# Side-chain swaps in a minibinder for a Chitinophaga lipid-binding hydrolase

We start with a helical minibinder of 87 residues, its third helix lying against a lipid-binding hydrolase from Chitinophaga. Every structure and binding outcome here is computed, and none comes from an assay.

The target: MKKFLPGIAAIAMLLMACGKDSKMPTSNYFSINGQSFSVTYGLLQNYRTDMGELWLSSIPLNDSVSGKVDLIYFEIDTLISGRTYTFYPEDSTGFDRTKYFSEAGYVYSGEIKRGEIDKSIGTVNLDIRSGKLTVNKQGDEYLFDYSLQFGNEQMVNGNYRGKITVTE

The starting binder: SEEEEHRKKLEELIAFAKEVYEELSEALDELGASEEEKREILEKAYNIAMKYIEKLEKEEISLERAQKQIYKGMLKLYLDFKRKLEE

The two are predicted to dock like this:
Amino acid sequence: MKKFLPGIAAIAMLLMACGKDSKMPTSNYFSINGQSFSVTYGLLQNYRTDMGELWLSSIPLNDSVSGKVDLIYFEIDTLISGRTYTFYPEDSTGFDRTKYFSEAGYVYSGEIKRGEIDKSIGTVNLDIRSGKLTVNKQGDEYLFDYSLQFGNEQMVNGNYRGKITVTE
Amino acid sequence: SEEEEHRKKLEELIAFAKEVYEELSEALDELGASEEEKREILEKAYNIAMKYIEKLEKEEISLERAQKQIYKGMLKLYLDFKRKLEE
């Protein structure tokens, strides 16, 4: 119940101020068709014998998390500072894990239940066709900038700055 | 023993793959896929499953990673078909 309505004008000004502070994120988002989705948590899942996974998400990801989520991920193993990775399918001749990421996908307005994405809620897209991911590292923070094209000429652009959690 | 643990992981992956394969088949039916469309898509799903079962047998992938890759691969097949229906 909204019990803070002592004055509509004051409430509207307060809401506009809050909206102004968050109306257009300047970092840690991806955008699709003019809509922006905040992704402020980074996770790198390493695997000993296969490609790693970089996850940028609106909530911390782990086996017990549940809730609404926006996220984007890359199948990428190295994070070499100064490198611009391009999309290249892993099965293709000449695949180089220091130059390419082999998959990418996004979810917005989705839901996770105990660490698993519910494919029936929100928008899920795994149809990556081309793209670039630029990686820089400054101290203990990473900077990612990416521009991706999915099927039906769907463009996704985004960035991230922050620490990332590394798990194995 | 390590050999027994490995065999149990392999059995677990095979069971998981069968479950996801069956879920894909049912989801395709719900979207109205013809028998020919289902067979083409499910053949691709089978190949995805076999790829990761073989990797696990060779100890080239963890069980958790193999399960994720099988699920994502079959999800891609479902989403591709659903998208084509919307065209």

Along that helix, the binder's Arg65, Lys68 and Lys72 face an acidic patch made of target Asp50, Glu53, Glu75 and Glu103. Further on, binder Leu75 and Leu79 rest on a surface formed by target Lys119, Val124 and Leu126. We compare each candidate with the parent sequence, meaning the best design so far.

## K72E

The thing to know about K72E is that it greatly weakens the predicted interaction. Binder Lys72 forms salt bridges with target Glu53, Glu75 and Glu103, and with glutamate there, the binder has no reliable placement. The likely trouble is repulsion between acids. We keep lysine.

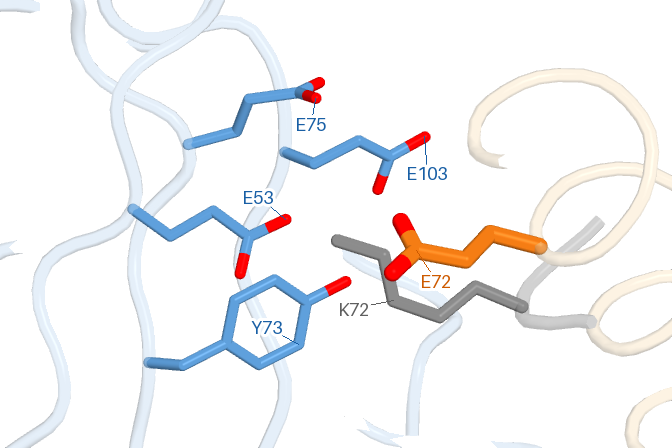
K72E, with the old side chain in gray, the new in orange, and target Glu53, Tyr73, Glu75 and Glu103 in blue. Each close-up shows one of several predicted models, with close polar atoms joined by dashes; the text goes by what most predictions agree on, which may be fewer bonds.

## L79Y

The L79Y form is predicted to grip the target far more tightly. Binder Leu79 touches target Val124 and Leu126, whereas tyrosine lies against Val124 and Lys119, whose long carbon chain plausibly suits an aromatic ring. The binder also shifts, and its Arg65 and Lys68 trade contacts with target Tyr47 for hydrogen bonds to the target backbone at Asp50 and Met51, so the gain may not be purely local. This becomes the parent sequence.

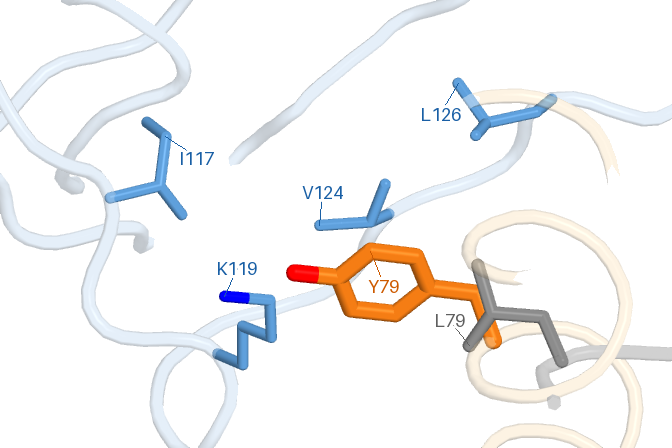
L79Y beside target Ile117, Lys119, Val124 and Leu126.

## E23Q

E23Q appears to impair modelled binding. Glu23, on the binder's first helix, only grazes target Lys2, Lys3 and Phe4, while glutamine settles against Phe4. Perhaps losing a negative charge near those lysines costs more than the packing returns. Glutamate stays.

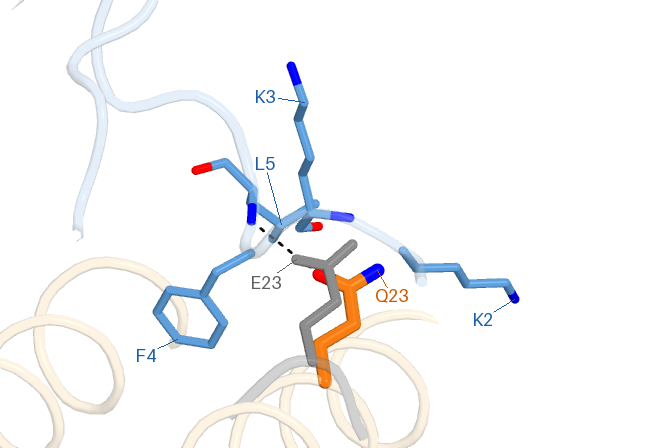
E23Q near target Lys2, Lys3, Phe4 and Leu5.

## R65H

What to know about R65H is that it sharply weakens the computed interaction. Binder Arg65 pairs with target Glu75 and Glu90 and hydrogen-bonds to the backbone of Asp50. With histidine, no dependable complex emerges. Shorter and mostly uncharged, it probably cannot bridge those acids, and we leave it behind.

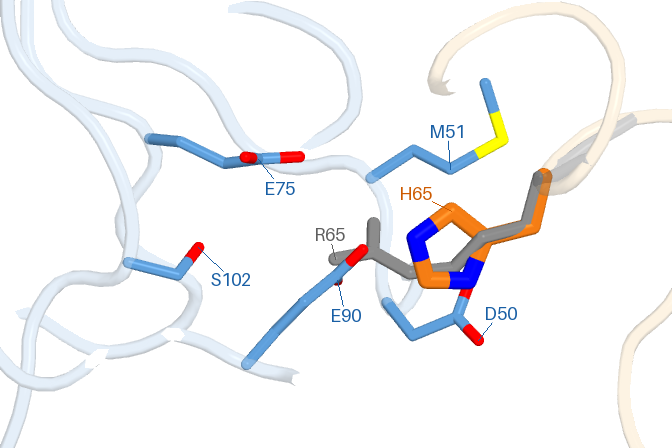
R65H laid onto the parent's pose, with target Asp50, Met51, Glu75 and Glu90.

## R65W

The R65W form is expected to hold the target much less tightly. Tryptophan offers bulk but no charge for target Glu75 and Glu90, and the binder's position again becomes uncertain. Both replacements suggest that this site needs a long, positive side chain. Arginine remains.

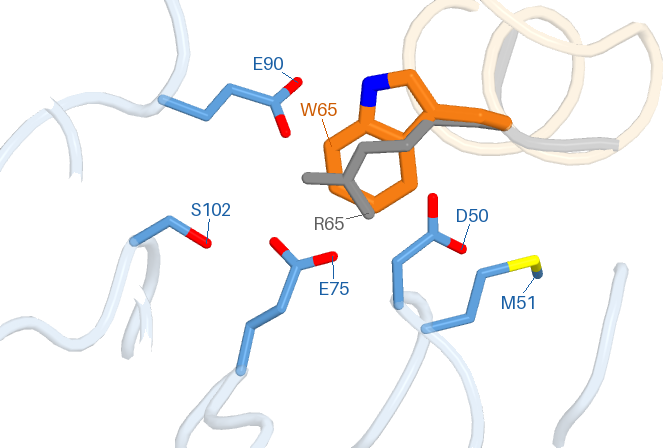
R65W laid onto the parent's pose, with target Asp50, Met51, Glu75 and Glu90.

## Y78Q

Y78Q appears to impair predicted binding severely. Binder Tyr78 leans on target Lys119, and the glutamine candidate finds no convincing fit. A flexible amide presumably cannot replace the ring's broad face, so we retain tyrosine.

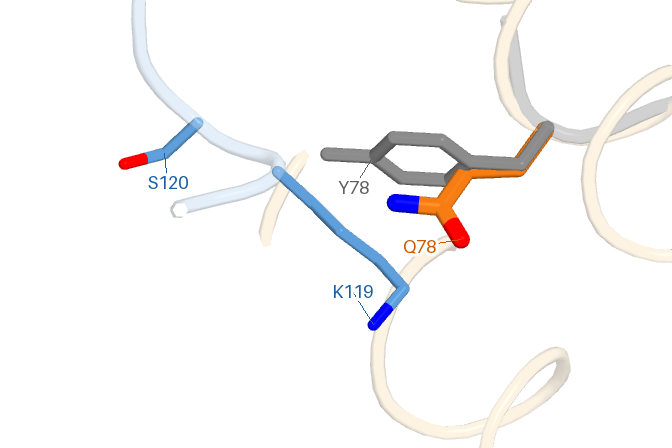
Y78Q laid onto the parent's pose, with target Lys119 and Ser120.

## Y79F

The point about Y79F is that it greatly weakens the modelled interaction. Binder Tyr79 sits against target Lys119 and Val124, and removing just its hydroxyl leaves the pose unresolved. The contacts don't explain this, since the parent shows no hydrogen bond from that hydroxyl to the target. Tyrosine stays.

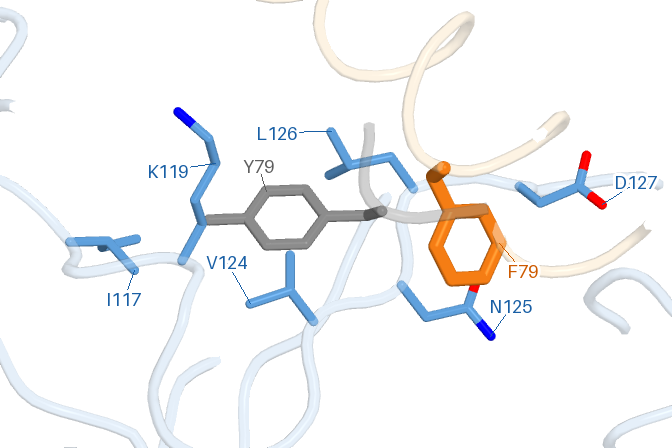
Y79F among target Ile117, Lys119, Val124 and Leu126.

## L75D

The L75D form is predicted to grip far less tightly. Binder Leu75 nestles against target Lys119 and Leu126, while aspartate yields no trustworthy arrangement. Even with a lysine nearby, this spot seems to call for nonpolar packing, where burying a charge is costly. The parent sequence stands.

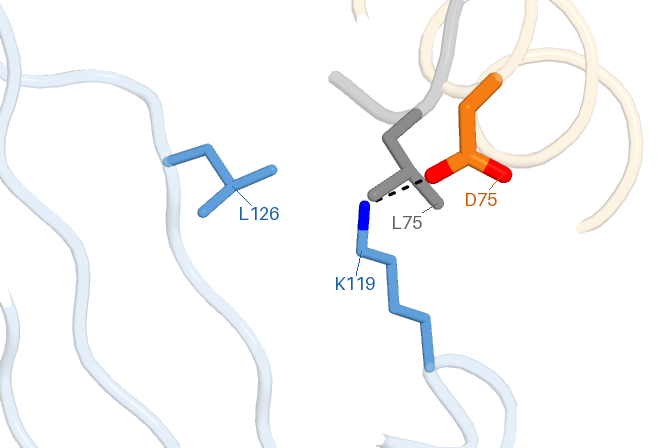
L75D beside target Lys119 and Leu126.

## L75V

L75V appears to impair computed binding heavily. Valine is nonpolar, yet this candidate cannot be placed with confidence either. It is shorter than leucine and less comfortable in a helix, and either property could undermine packing against target Lys119 and Leu126. We keep leucine.

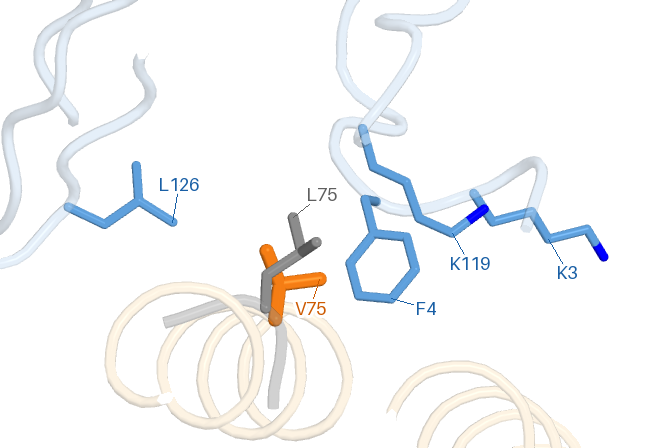
L75V with target Lys3, Phe4, Lys119 and Leu126.

## K68E

The thing to know about K68E is that it weakens the predicted interaction by a wide margin. Binder Lys68 contacts target Met51 and forms salt bridges with Glu53 and Glu75. Reversing its charge probably turns that attraction into repulsion, and no clear binding mode remains. Lysine stays.

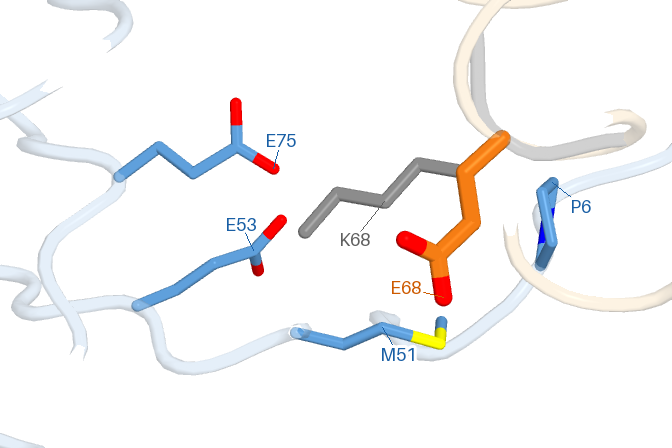
K68E laid onto the parent's pose, with target Pro6, Met51, Glu53 and Glu75.

## A27D

The A27D form is expected to grip the target more tightly. Ala27, on the binder's first helix, makes no lasting contact, but aspartate forms a salt bridge with target Lys119. That gives a charged partner to a lysine the third helix already packs against, which may explain the gain.

The pose also moves. Binder Phe16 meets target Met1 and Lys2, and binder Glu19 pairs with that same lysine, while the hydrogen bonds to the target backbone at Asp50 and Met51 disappear. We carry L79Y/A27D forward.

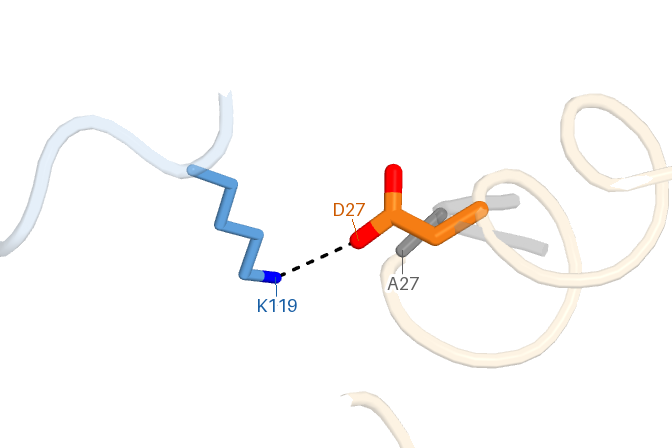
A27D beside target Lys119.

## F16Y

F16Y appears to have essentially no effect on predicted binding. Binder Phe16 touches target Met1 and Lys2, and tyrosine keeps only the Met1 contact. Either ring seems adequate here, and the parent sequence retains phenylalanine.

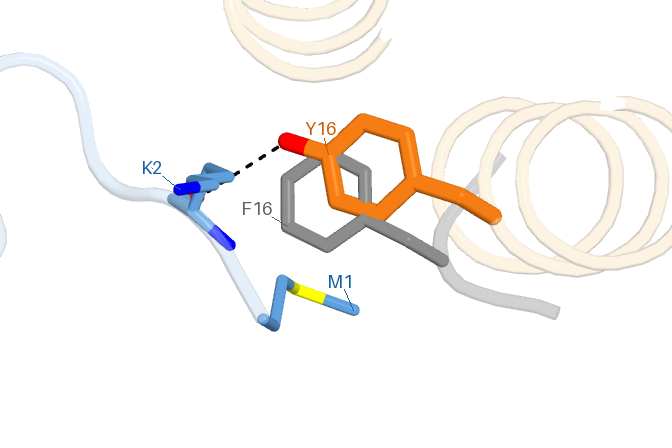
F16Y with target Met1 and Lys2.

## Q69K

What to know about Q69K is that it strengthens the modelled interaction. Binder Gln69 hydrogen-bonds to target Glu103, whereas lysine forms salt bridges with Glu75, Glu90 and Glu103 and lies along Glu75. The acidic patch apparently has room for another positive charge. Our parent sequence is now L79Y/A27D/Q69K.

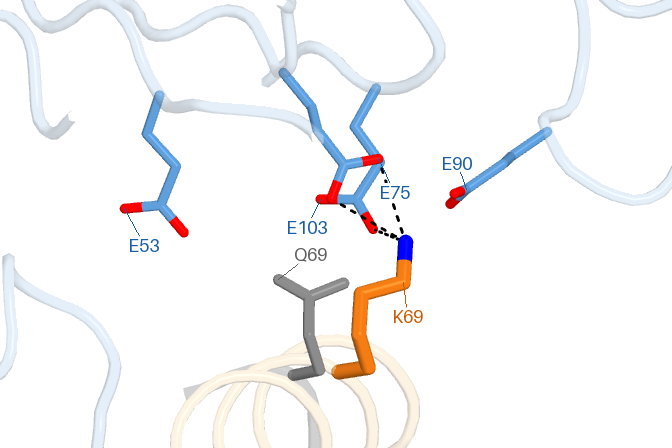
Q69K among target Glu53, Glu75, Glu90 and Glu103.

## D80E

The D80E form is predicted to hold the target less tightly. Binder Asp80 sits near target Asp127, like charge beside like charge. Glutamate has no stable target contact, and binder Tyr79 gains a hydrogen bond to the backbone of target Lys119. Those changes sound helpful, so the contacts don't account for the loss. Aspartate stays.

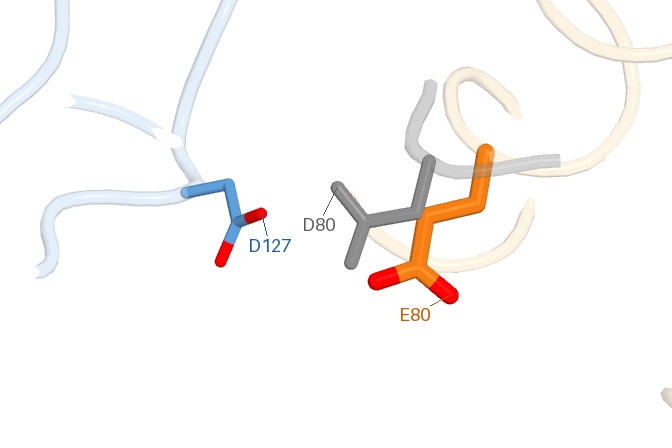
D80E near target Asp127.

## L75A

L75A appears to impair modelled binding. In this parent, binder Leu75 fits against target Phe4, Lys119 and Leu126, while alanine merely brushes Leu126. The salt bridge from binder Glu23 to target Lys2 also goes. Alanine is probably too small to fill the space, so we keep leucine. The loss is milder than with valine or aspartate, but those swaps had a different parent.

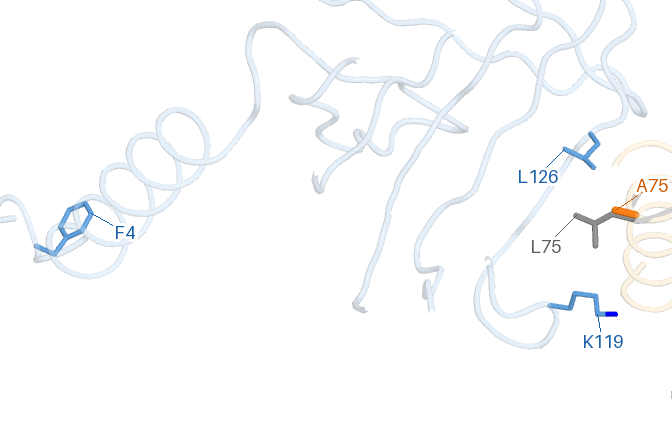
L75A with target Phe4, Lys119 and Leu126.

## K72M

The point about K72M is that it leaves the predicted interaction about the same. Binder Lys72 pairs with target Glu53 and Glu103 and touches Tyr73. Methionine gives up the salt bridges but packs against target Phe4, Tyr73 and Leu126, while binder Arg65 exchanges target Glu90 for Glu53. Those gains plausibly offset the lost charge, which suggests that K72E suffers mainly from introducing an acid. The parent sequence keeps lysine.

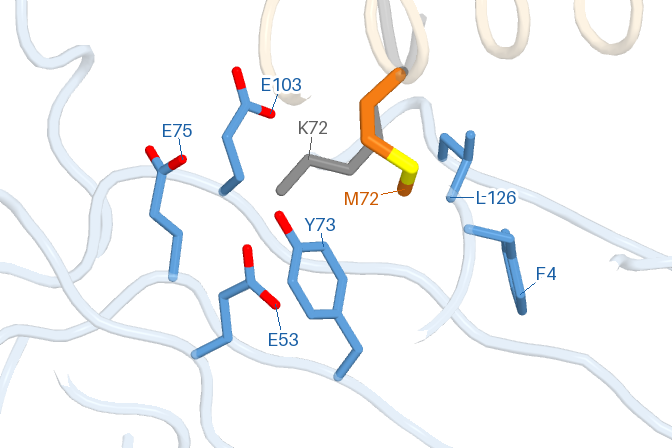
K72M among target Phe4, Glu53, Tyr73, Glu75, Glu103 and Leu126.

## L79Y/A27D/Q69K

The best design overall carries L79Y/A27D/Q69K. It is predicted to bind far better than the starting design, and its interface is modelled with confidence.

Its sequence: SEEEEHRKKLEELIAFAKEVYEELSEDLDELGASEEEKREILEKAYNIAMKYIEKLEKEEISLERAQKKIYKGMLKLYYDFKRKLEE

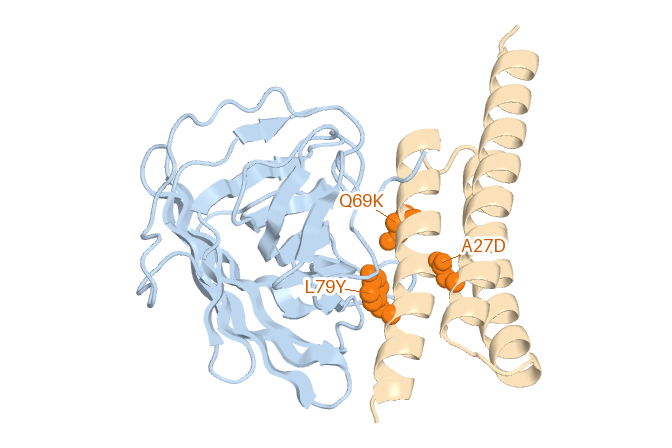
The whole final complex, with the target in pale blue, the binder in pale orange and the L79Y/A27D/Q69K side chains as orange spheres.

So what does this target want? The predictions favor long, positive side chains at binder positions 65, 68 and 69, facing target Asp50, Glu53, Glu75, Glu90 and Glu103. Binder position 72 lies between acidic and nonpolar surfaces and accepts lysine or methionine.

Around target Lys119, Val124 and Leu126, they favor packing from leucine at binder position 75 and tyrosines at 78 and 79. On the binder's first helix, they favor acids at 23 and 27, which between them engage target Lys2 and Lys119, while binder position 16 takes phenylalanine or tyrosine.

As for what to avoid in the binder, the predictions argue against glutamate at 68 or 72, histidine or tryptophan at 65, a smaller or acidic residue at 75, and glutamine at 23 or 78. They also counsel care with swaps that look conservative, since both Y79F and D80E reduce computed binding.